The target is a DUF469 family protein from Pseudomonadota.

Target sequence: MSALDAVSRRRISKLNPRQRKKLHVAEYQELGFDIHVTFKAPLDDAAMTAFINDTLDYADQRGWMLGGLGGHLPLTETSAFVCKAARGSLGEEDRDAFVAWFKARADVATATADALVDVWHGWLE

Starting binder sequence: SLLEMLNFAIDVIKYFINDPSYTKEDIQTLKEAIQKVDRFIDEFEEEAEEEGIEELPEEEDLQLDLLKQLSVLMKHIVKYNQ

Folding the sequences together gives this model.
């Protein structure tokens, strides 16, 4: 039985604290968000690499991790998922700050972020 | 070992950072790495349970949690490059 099935089939209130921590539910829920960026002009390899490195530096300074960025050259848009490296949640202020940071960049045309989502249970494919 | 698998996952992510122009073959390799990491996590937790370990030492607990988080991040890379 998968971790997701365990959460959906069993009421969270029946889990002990150790189980809740392992499954990342209740008081151990962690929130993150997706970001979506478009560029004023298509990026070549060097410009894409610089954008990605700058974005990773921003995230590293805050203890965040990113899943995504990059894509097919020439790069016209990119997306990533953002979450804390340590336990805990990102908030609306973190999301809004990241979007503002993207919008301040000379190479970015648009930047948006989705609503906060559960890191562990909200990404399903 | 747990540390070895953690370093493997980090190296995979570094590969994608250093060459962010993903090919279909790169994405397939990433999917296989995710499977390897997820199987390891499952086996590690099964082993701990069989040995009657109720709680992992703090270092291993944090390393395992980070490894699980890296697996989630690799899955998001796949999501955005399908």
């Amino acid at each position: 039985m998968s971790a997701l099935d365990a959460v959906s089939r069993r009421r969270i209130s029946k889990l002990n604290p150790r189980q809740r921590k392992k499954l990342h539910v209740a008081e151990y829920q962690e929130l993150g968000f997706d970001i979506h960026v478009t560029f004023k002009a298509p990026l070549d390899d060097a410009a894409m690499t610089a954008f990605i490195n700058d974005t990773l530096d921003y995230a590293d300074q805050r203890g965040w991790m990113l899943g995504g960025l990059g894509g097919h050259l020439p790069l016209t848009e990119t997306s990533a998922f953002v979450c804390k490296a340590a336990r805990g949640s990102l908030g609306e202020e973190d999301r809004d700050a990241f979007v503002a940071w993207f919008k301040a960049r000379a190479d970015v045309a648009t930047a948006t972020a989705d609503a906060l989502v559960d890191v562990w249970h909200g990404w399903l494919e | 070992s747990l540390l070895e698998m953690l370093n493997f996952a980090i190296d995979v992510i570094k590969y994608f950072i250093n060459d962010p122009s993903y090919t279909k073959e790169d994405i397939q390799t990433l999917k296989e790495a995710i499977q390897k990491v997820d199987r390891f996590i499952d086996e590690f937790e099964e082993e701990a349970e069989e040995e009657g370990i109720e709680e992992l030492p703090e270092e291993e607990d944090l390393q395992l949690d980070l490894l699980k988080q890296l697996s989630v991040l690799m899955k998001h890379i796949v999501k955005y490059n399908q």

All structures and binding outcomes here are computed predictions, and none has been checked by experiment.

The first step applies Q69I/V72Y to helix 3 of the starting minibinder and is predicted to weaken binding. In the start, binder Q69 lies against target M65, C83, A85 and W120 and hydrogen-bonds to the backbone of K84, while binder V72 rests on target W120. The variant cannot be placed reliably on the target. Losing the hydrogen bond or crowding the tryptophan could each be responsible, and the start remains the template, the design on which further mutations are made.

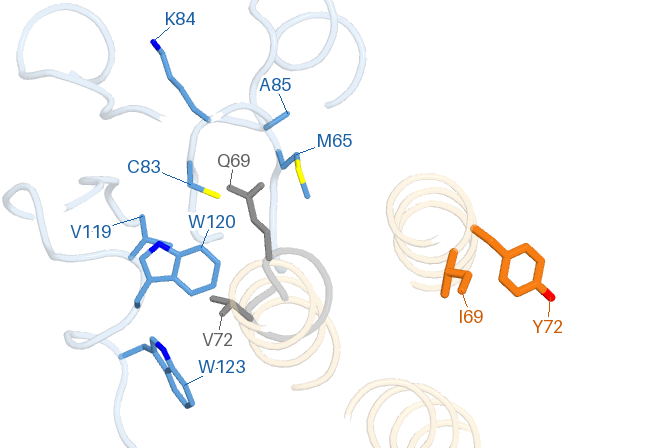
Q69I/V72Y laid onto the earlier pose, with old side chains in gray, new ones in orange and target residues, including M65, K84 and W120, in blue. In every panel, a dashed line is a polar contact in that particular model; a bond that most other predictions lack is treated as absent in the text.

With D65W, also in helix 3, computed binding goes up sharply. The aspartate has a hydrogen bond to target H24 and a salt bridge to R87. The tryptophan gives these up, hydrogen-bonds to target E30 and lies against E30, A85, A86, R87 and W120. A ring with a hydrogen-bond donor probably suits this patch because it covers more surface and removes a negative charge near E30. This variant becomes the template.

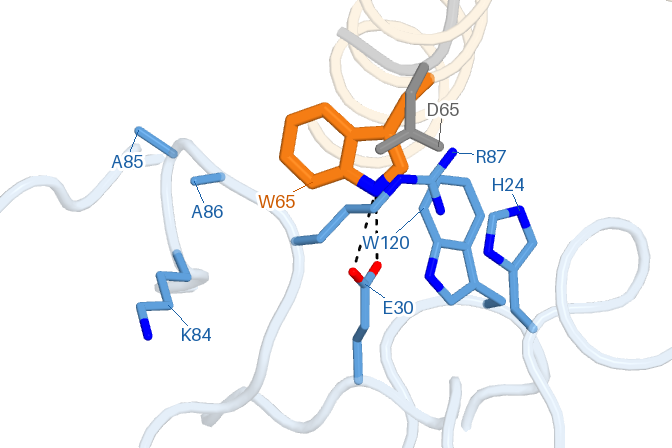
D65W beside target H24, E30, A86, R87 and W120.

The helix 3 pair L66F/K79E comes out far behind in the prediction. Binder position 66 touches target M65 with either side chain, but E79 does not keep the contact that K79 makes with target W123. Binder Y80 also loses its packing against target D34 and H36. The charge reversal may unsettle this end of the helix, although the bulkier phenylalanine could share the blame. Neither mutation is kept.

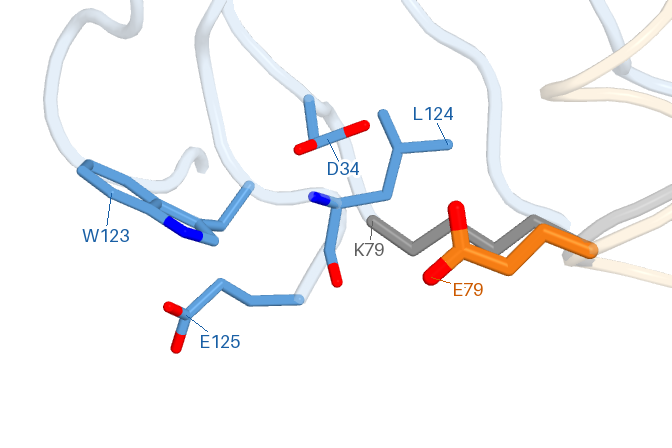
K79E near target D34, W123, L124 and E125.

W65H leaves predicted binding about where it is. Histidine preserves the hydrogen bond to target E30 and still meets A86, R87 and W120, so a smaller ring with a donor appears to do much the same job. The template keeps W65.

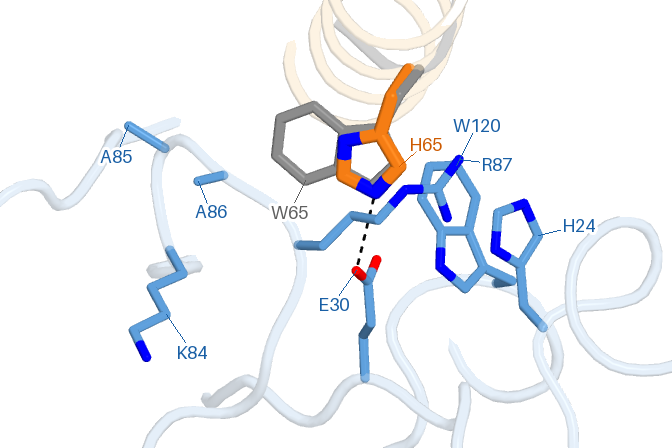
W65H among target E30, A86, R87 and W120.

In helix 2, Q35E makes no appreciable difference to computed binding. Neither side chain has a lasting contact with the target, which likely explains why the added charge is tolerated. The mutation is not carried forward.

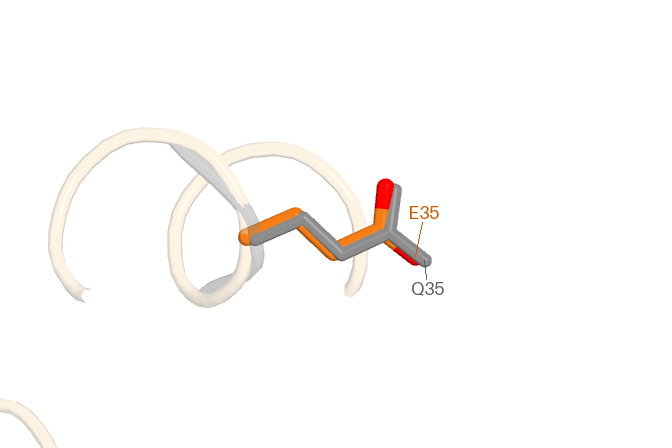
Q35E, with no target residue close enough to be drawn.

The next step, L70I in helix 3, comes out level in the prediction. Neither leucine nor its branched isomer engages the target consistently in this template, and the other contacts are unchanged. L70 stays.

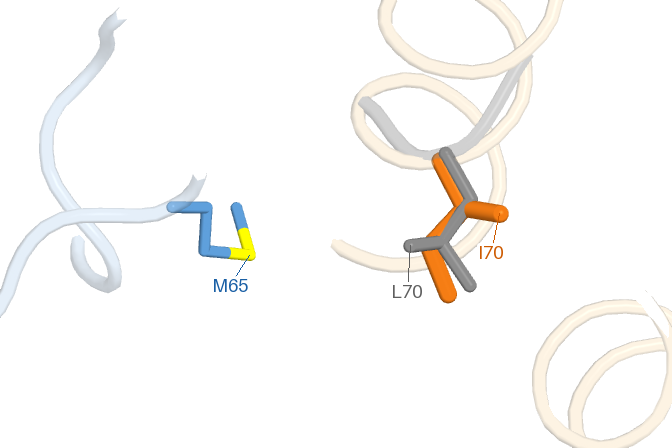
L70I next to target M65.

K68E is expected to hurt binding badly. Binder K68, in helix 3, lies against target W120, and with glutamate there the complex has no dependable predicted arrangement. Lysine offers an aromatic ring both a long aliphatic stem and a positive charge, so a shorter, acidic side chain is plausibly a poor substitute. The template retains K68.

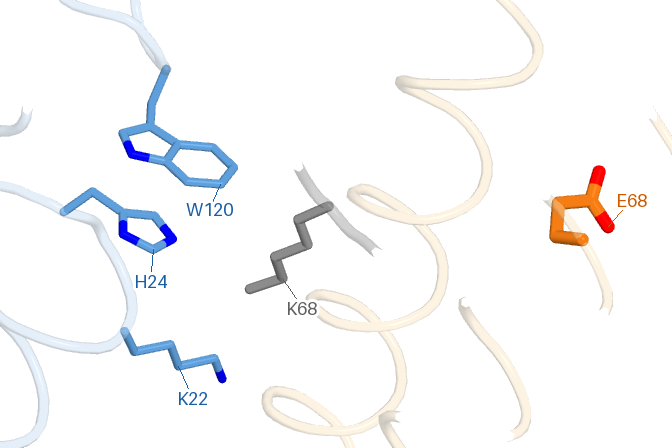
K68E laid onto the earlier pose, near target K22, H24 and W120.

Made together, W65Y/Q69K are predicted to strengthen binding. Binder Y65 keeps the hydrogen bond to target E30, reaches H24 and adds hydrogen bonds to the backbone of A86 and R87. Binder K69 retains the glutamine's packing and its bond to the target K84 backbone, while adding a salt bridge to E30 and a bond to the A86 backbone. The richer polar network probably accounts for the gain, though this step cannot divide the credit. Both mutations enter the template.

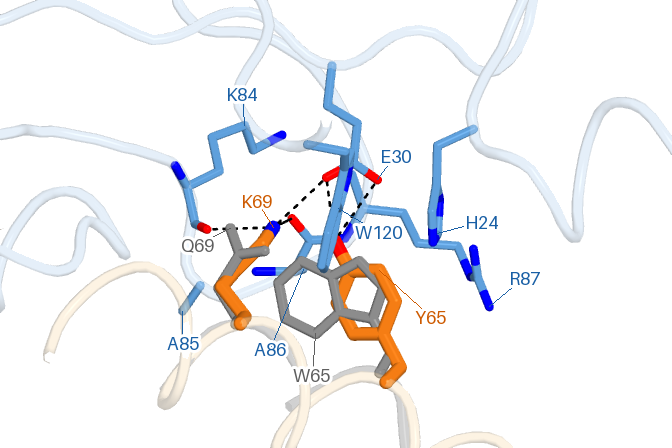
W65Y/Q69K with target H24, E30, K84, A86, R87 and W120.

K69H gives a much poorer predicted binder. The histidine still touches target M65 and W120 and bonds to the K84 backbone, but the salt bridge to E30, the bond to A86 and the contact with C83 disappear. This site seems to favor the reach and charge of lysine over a shorter, mostly neutral ring. K69 is retained.

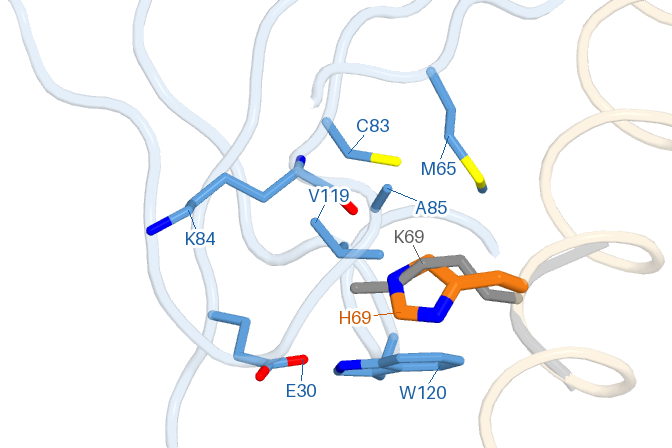
K69H facing target E30, M65, C83, K84 and W120.

Computed binding holds steady with Y65H. Of the tyrosine's contacts, histidine keeps only the hydrogen bond to target E30 and the packing against R87. Tryptophan, tyrosine and histidine all share these features, which suggests that they matter more than tyrosine's extra backbone bonds. It also hints that binder K69 supplies much of the gain from W65Y/Q69K. The template keeps Y65.

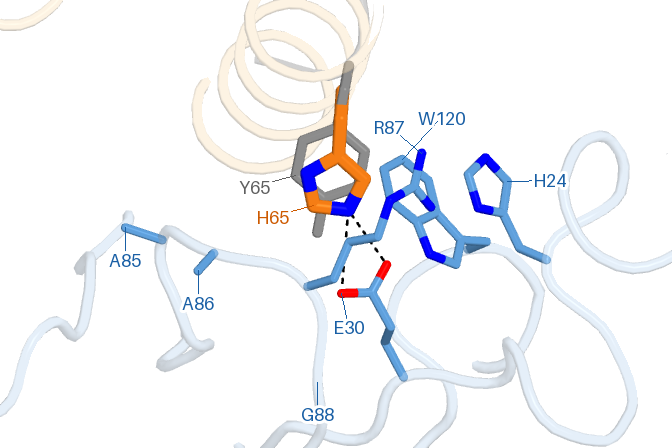
Y65H near target H24, E30, A86, R87 and W120.

I13Y, in helix 1, comes out ahead in the prediction. The isoleucine makes no sustained contact, whereas the longer tyrosine reaches target M65 and hydrogen-bonds to the backbone of target L66. Binder I17, L73 and H76 gain packing too, while binder loop residues S21 and Y22 lose hydrogen bonds to the target. Bringing helix 1 against this target strand apparently outweighs those losses, and Y13 joins the template.

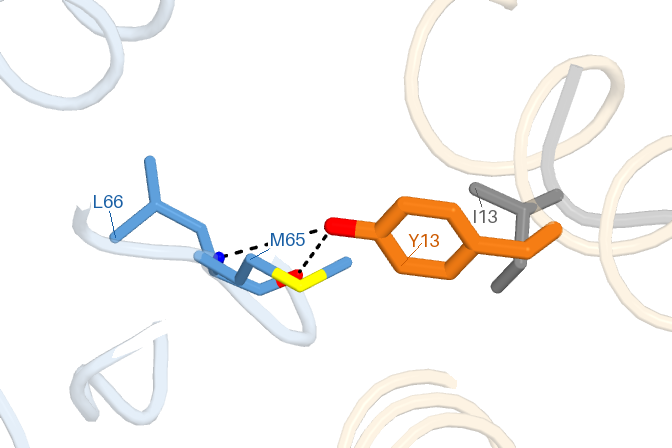
I13Y alongside target M65 and L66.

H76K/N81H, toward the end of helix 3, is expected neither to help nor to hurt. Binder K76 keeps the histidine's contacts with target G67 and F81 but not with W123. At binder position 81, contacts with target G70 and the G71 backbone give way to contacts with G68 and the L69 backbone. This looks like an even exchange along a glycine-rich stretch, and the template is unchanged.

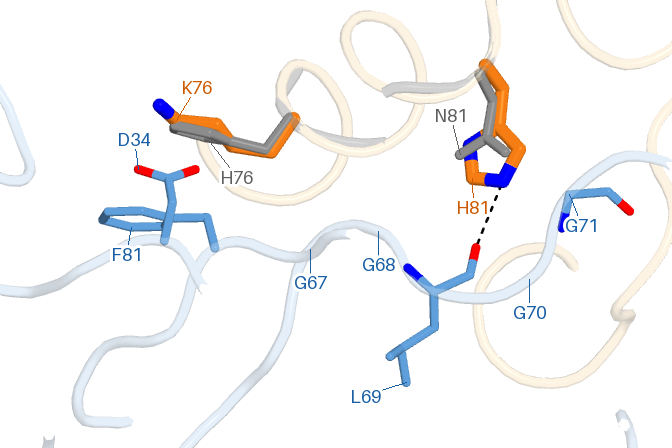
H76K/N81H by target F81 and the stretch from G67 to G71.

The prediction puts V72R/Y80F on a par with the template. Binder R72 stays against target W120, adds L124 and hydrogen-bonds to the backbone of V119 and W120. Binder F80 still lies on target D34, S79 and A80, but without a hydroxyl it cannot hydrogen-bond to D34. A gain may be offsetting a loss, or both mutations may be neutral. Neither is adopted.

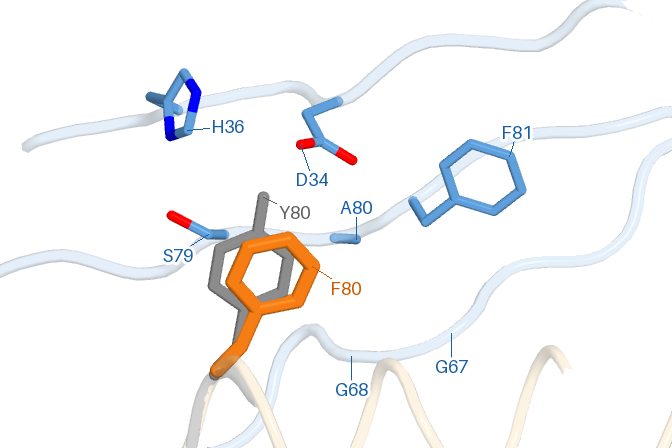
Y80F against target D34, H36, S79, A80 and F81.

D19K, in the loop after helix 1, yields a better predicted binder. The aspartate has no stable contact and the lysine only grazes target I52 and G70, so direct contacts explain little. Elsewhere, binder I17 shifts from target L66 to L56 and G67, and binder N81 gains a hydrogen bond to the target L69 backbone. The benefit may come from this slight resettling, or from a better charge match with a target that is acidic overall. K19 goes into the template.

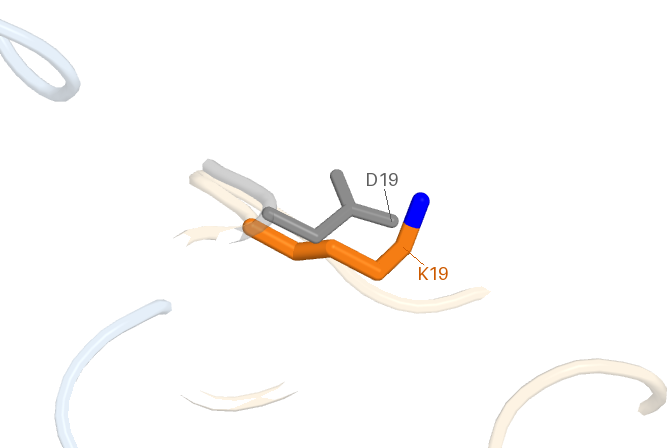
D19K, with no target residue near enough to appear.

With H76Y, computed binding is essentially unchanged. Tyrosine covers target G67 and F81 as histidine does, but loses touch with W123. The larger ring finds no new partner, and H76 stays.

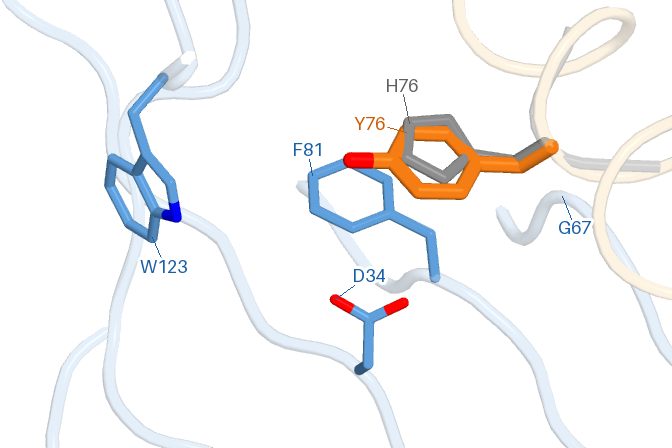
H76Y near target D34, G67, F81 and W123.

H76K on its own also ties with the template in the prediction. Lysine again meets target G67 and F81, while both it and binder K75 lack the contact with target W123. Position 76 thus appears to accept quite different side chains that cover the same spot. The template keeps the histidine.

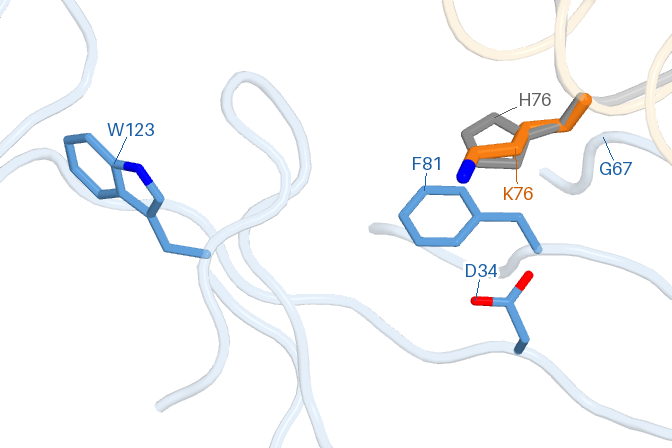
H76K beside target D34, G67, F81 and W123.

Repeated on the template that now carries Y13 and K19, Y65H has little effect on predicted binding. Histidine holds the hydrogen bond to target E30 and lies against A86 and R87, without the tyrosine's backbone bonds or its contacts with H24 and W120. A new salt bridge from binder D61 to target K21 and a hydrogen bond from binder K68 to target H24 may partly compensate. Y65 remains.

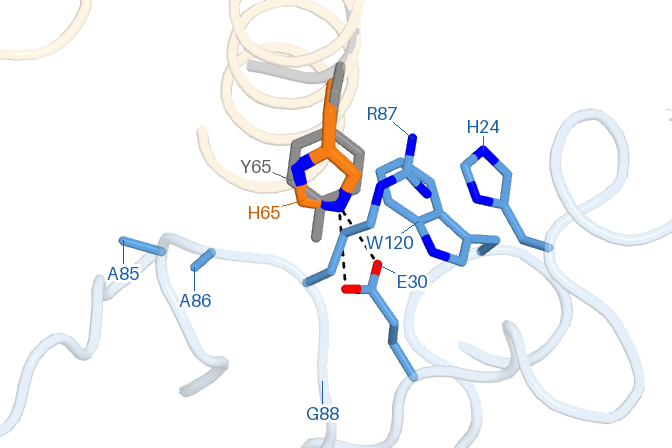
Y65H with target H24, E30, A86, R87 and W120 around it.

The best design of the series carries I13Y/D19K/D65Y/Q69K relative to the start. It is a far better predicted binder, and its interface is modelled with confidence.

Final binder sequence: SLLEMLNFAIDVYKYFINKPSYTKEDIQTLKEAIQKVDRFIDEFEEEAEEEGIEELPEEEDLQLYLLKKLSVLMKHIVKYNQ

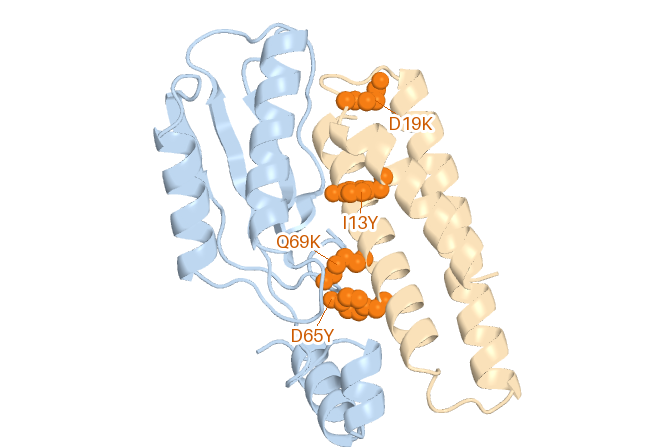
The whole final complex, with the target in pale blue, the binder in pale orange and the side chains that differ from the start as orange spheres.

The predictions favor a binder whose helix 3 carries most of the interface, anchored around target E30, the K84 to R87 segment and W120. Binder position 65 does best with a ring that can hydrogen-bond to target E30, and tyrosine, tryptophan and histidine all serve. Binder position 69 favors lysine, which pairs with the same glutamate and bonds to the nearby backbone. Binder K68 and V72 cover target W120, while binder L73, H76, I77, Y80 and N81 extend the interface across the target's strands and glycine-rich loop, with room for variation at position 76. Outside helix 3, the predictions favor tyrosine at binder position 13, reaching target M65 and L66, and lysine over aspartate at binder position 19.

The binder residues to avoid, on the same computed evidence, are aspartate at 65, glutamate at 68 and histidine at 69. The pairs Q69I/V72Y and L66F/K79E are also predicted to weaken binding, although neither loss can be assigned to a single mutation.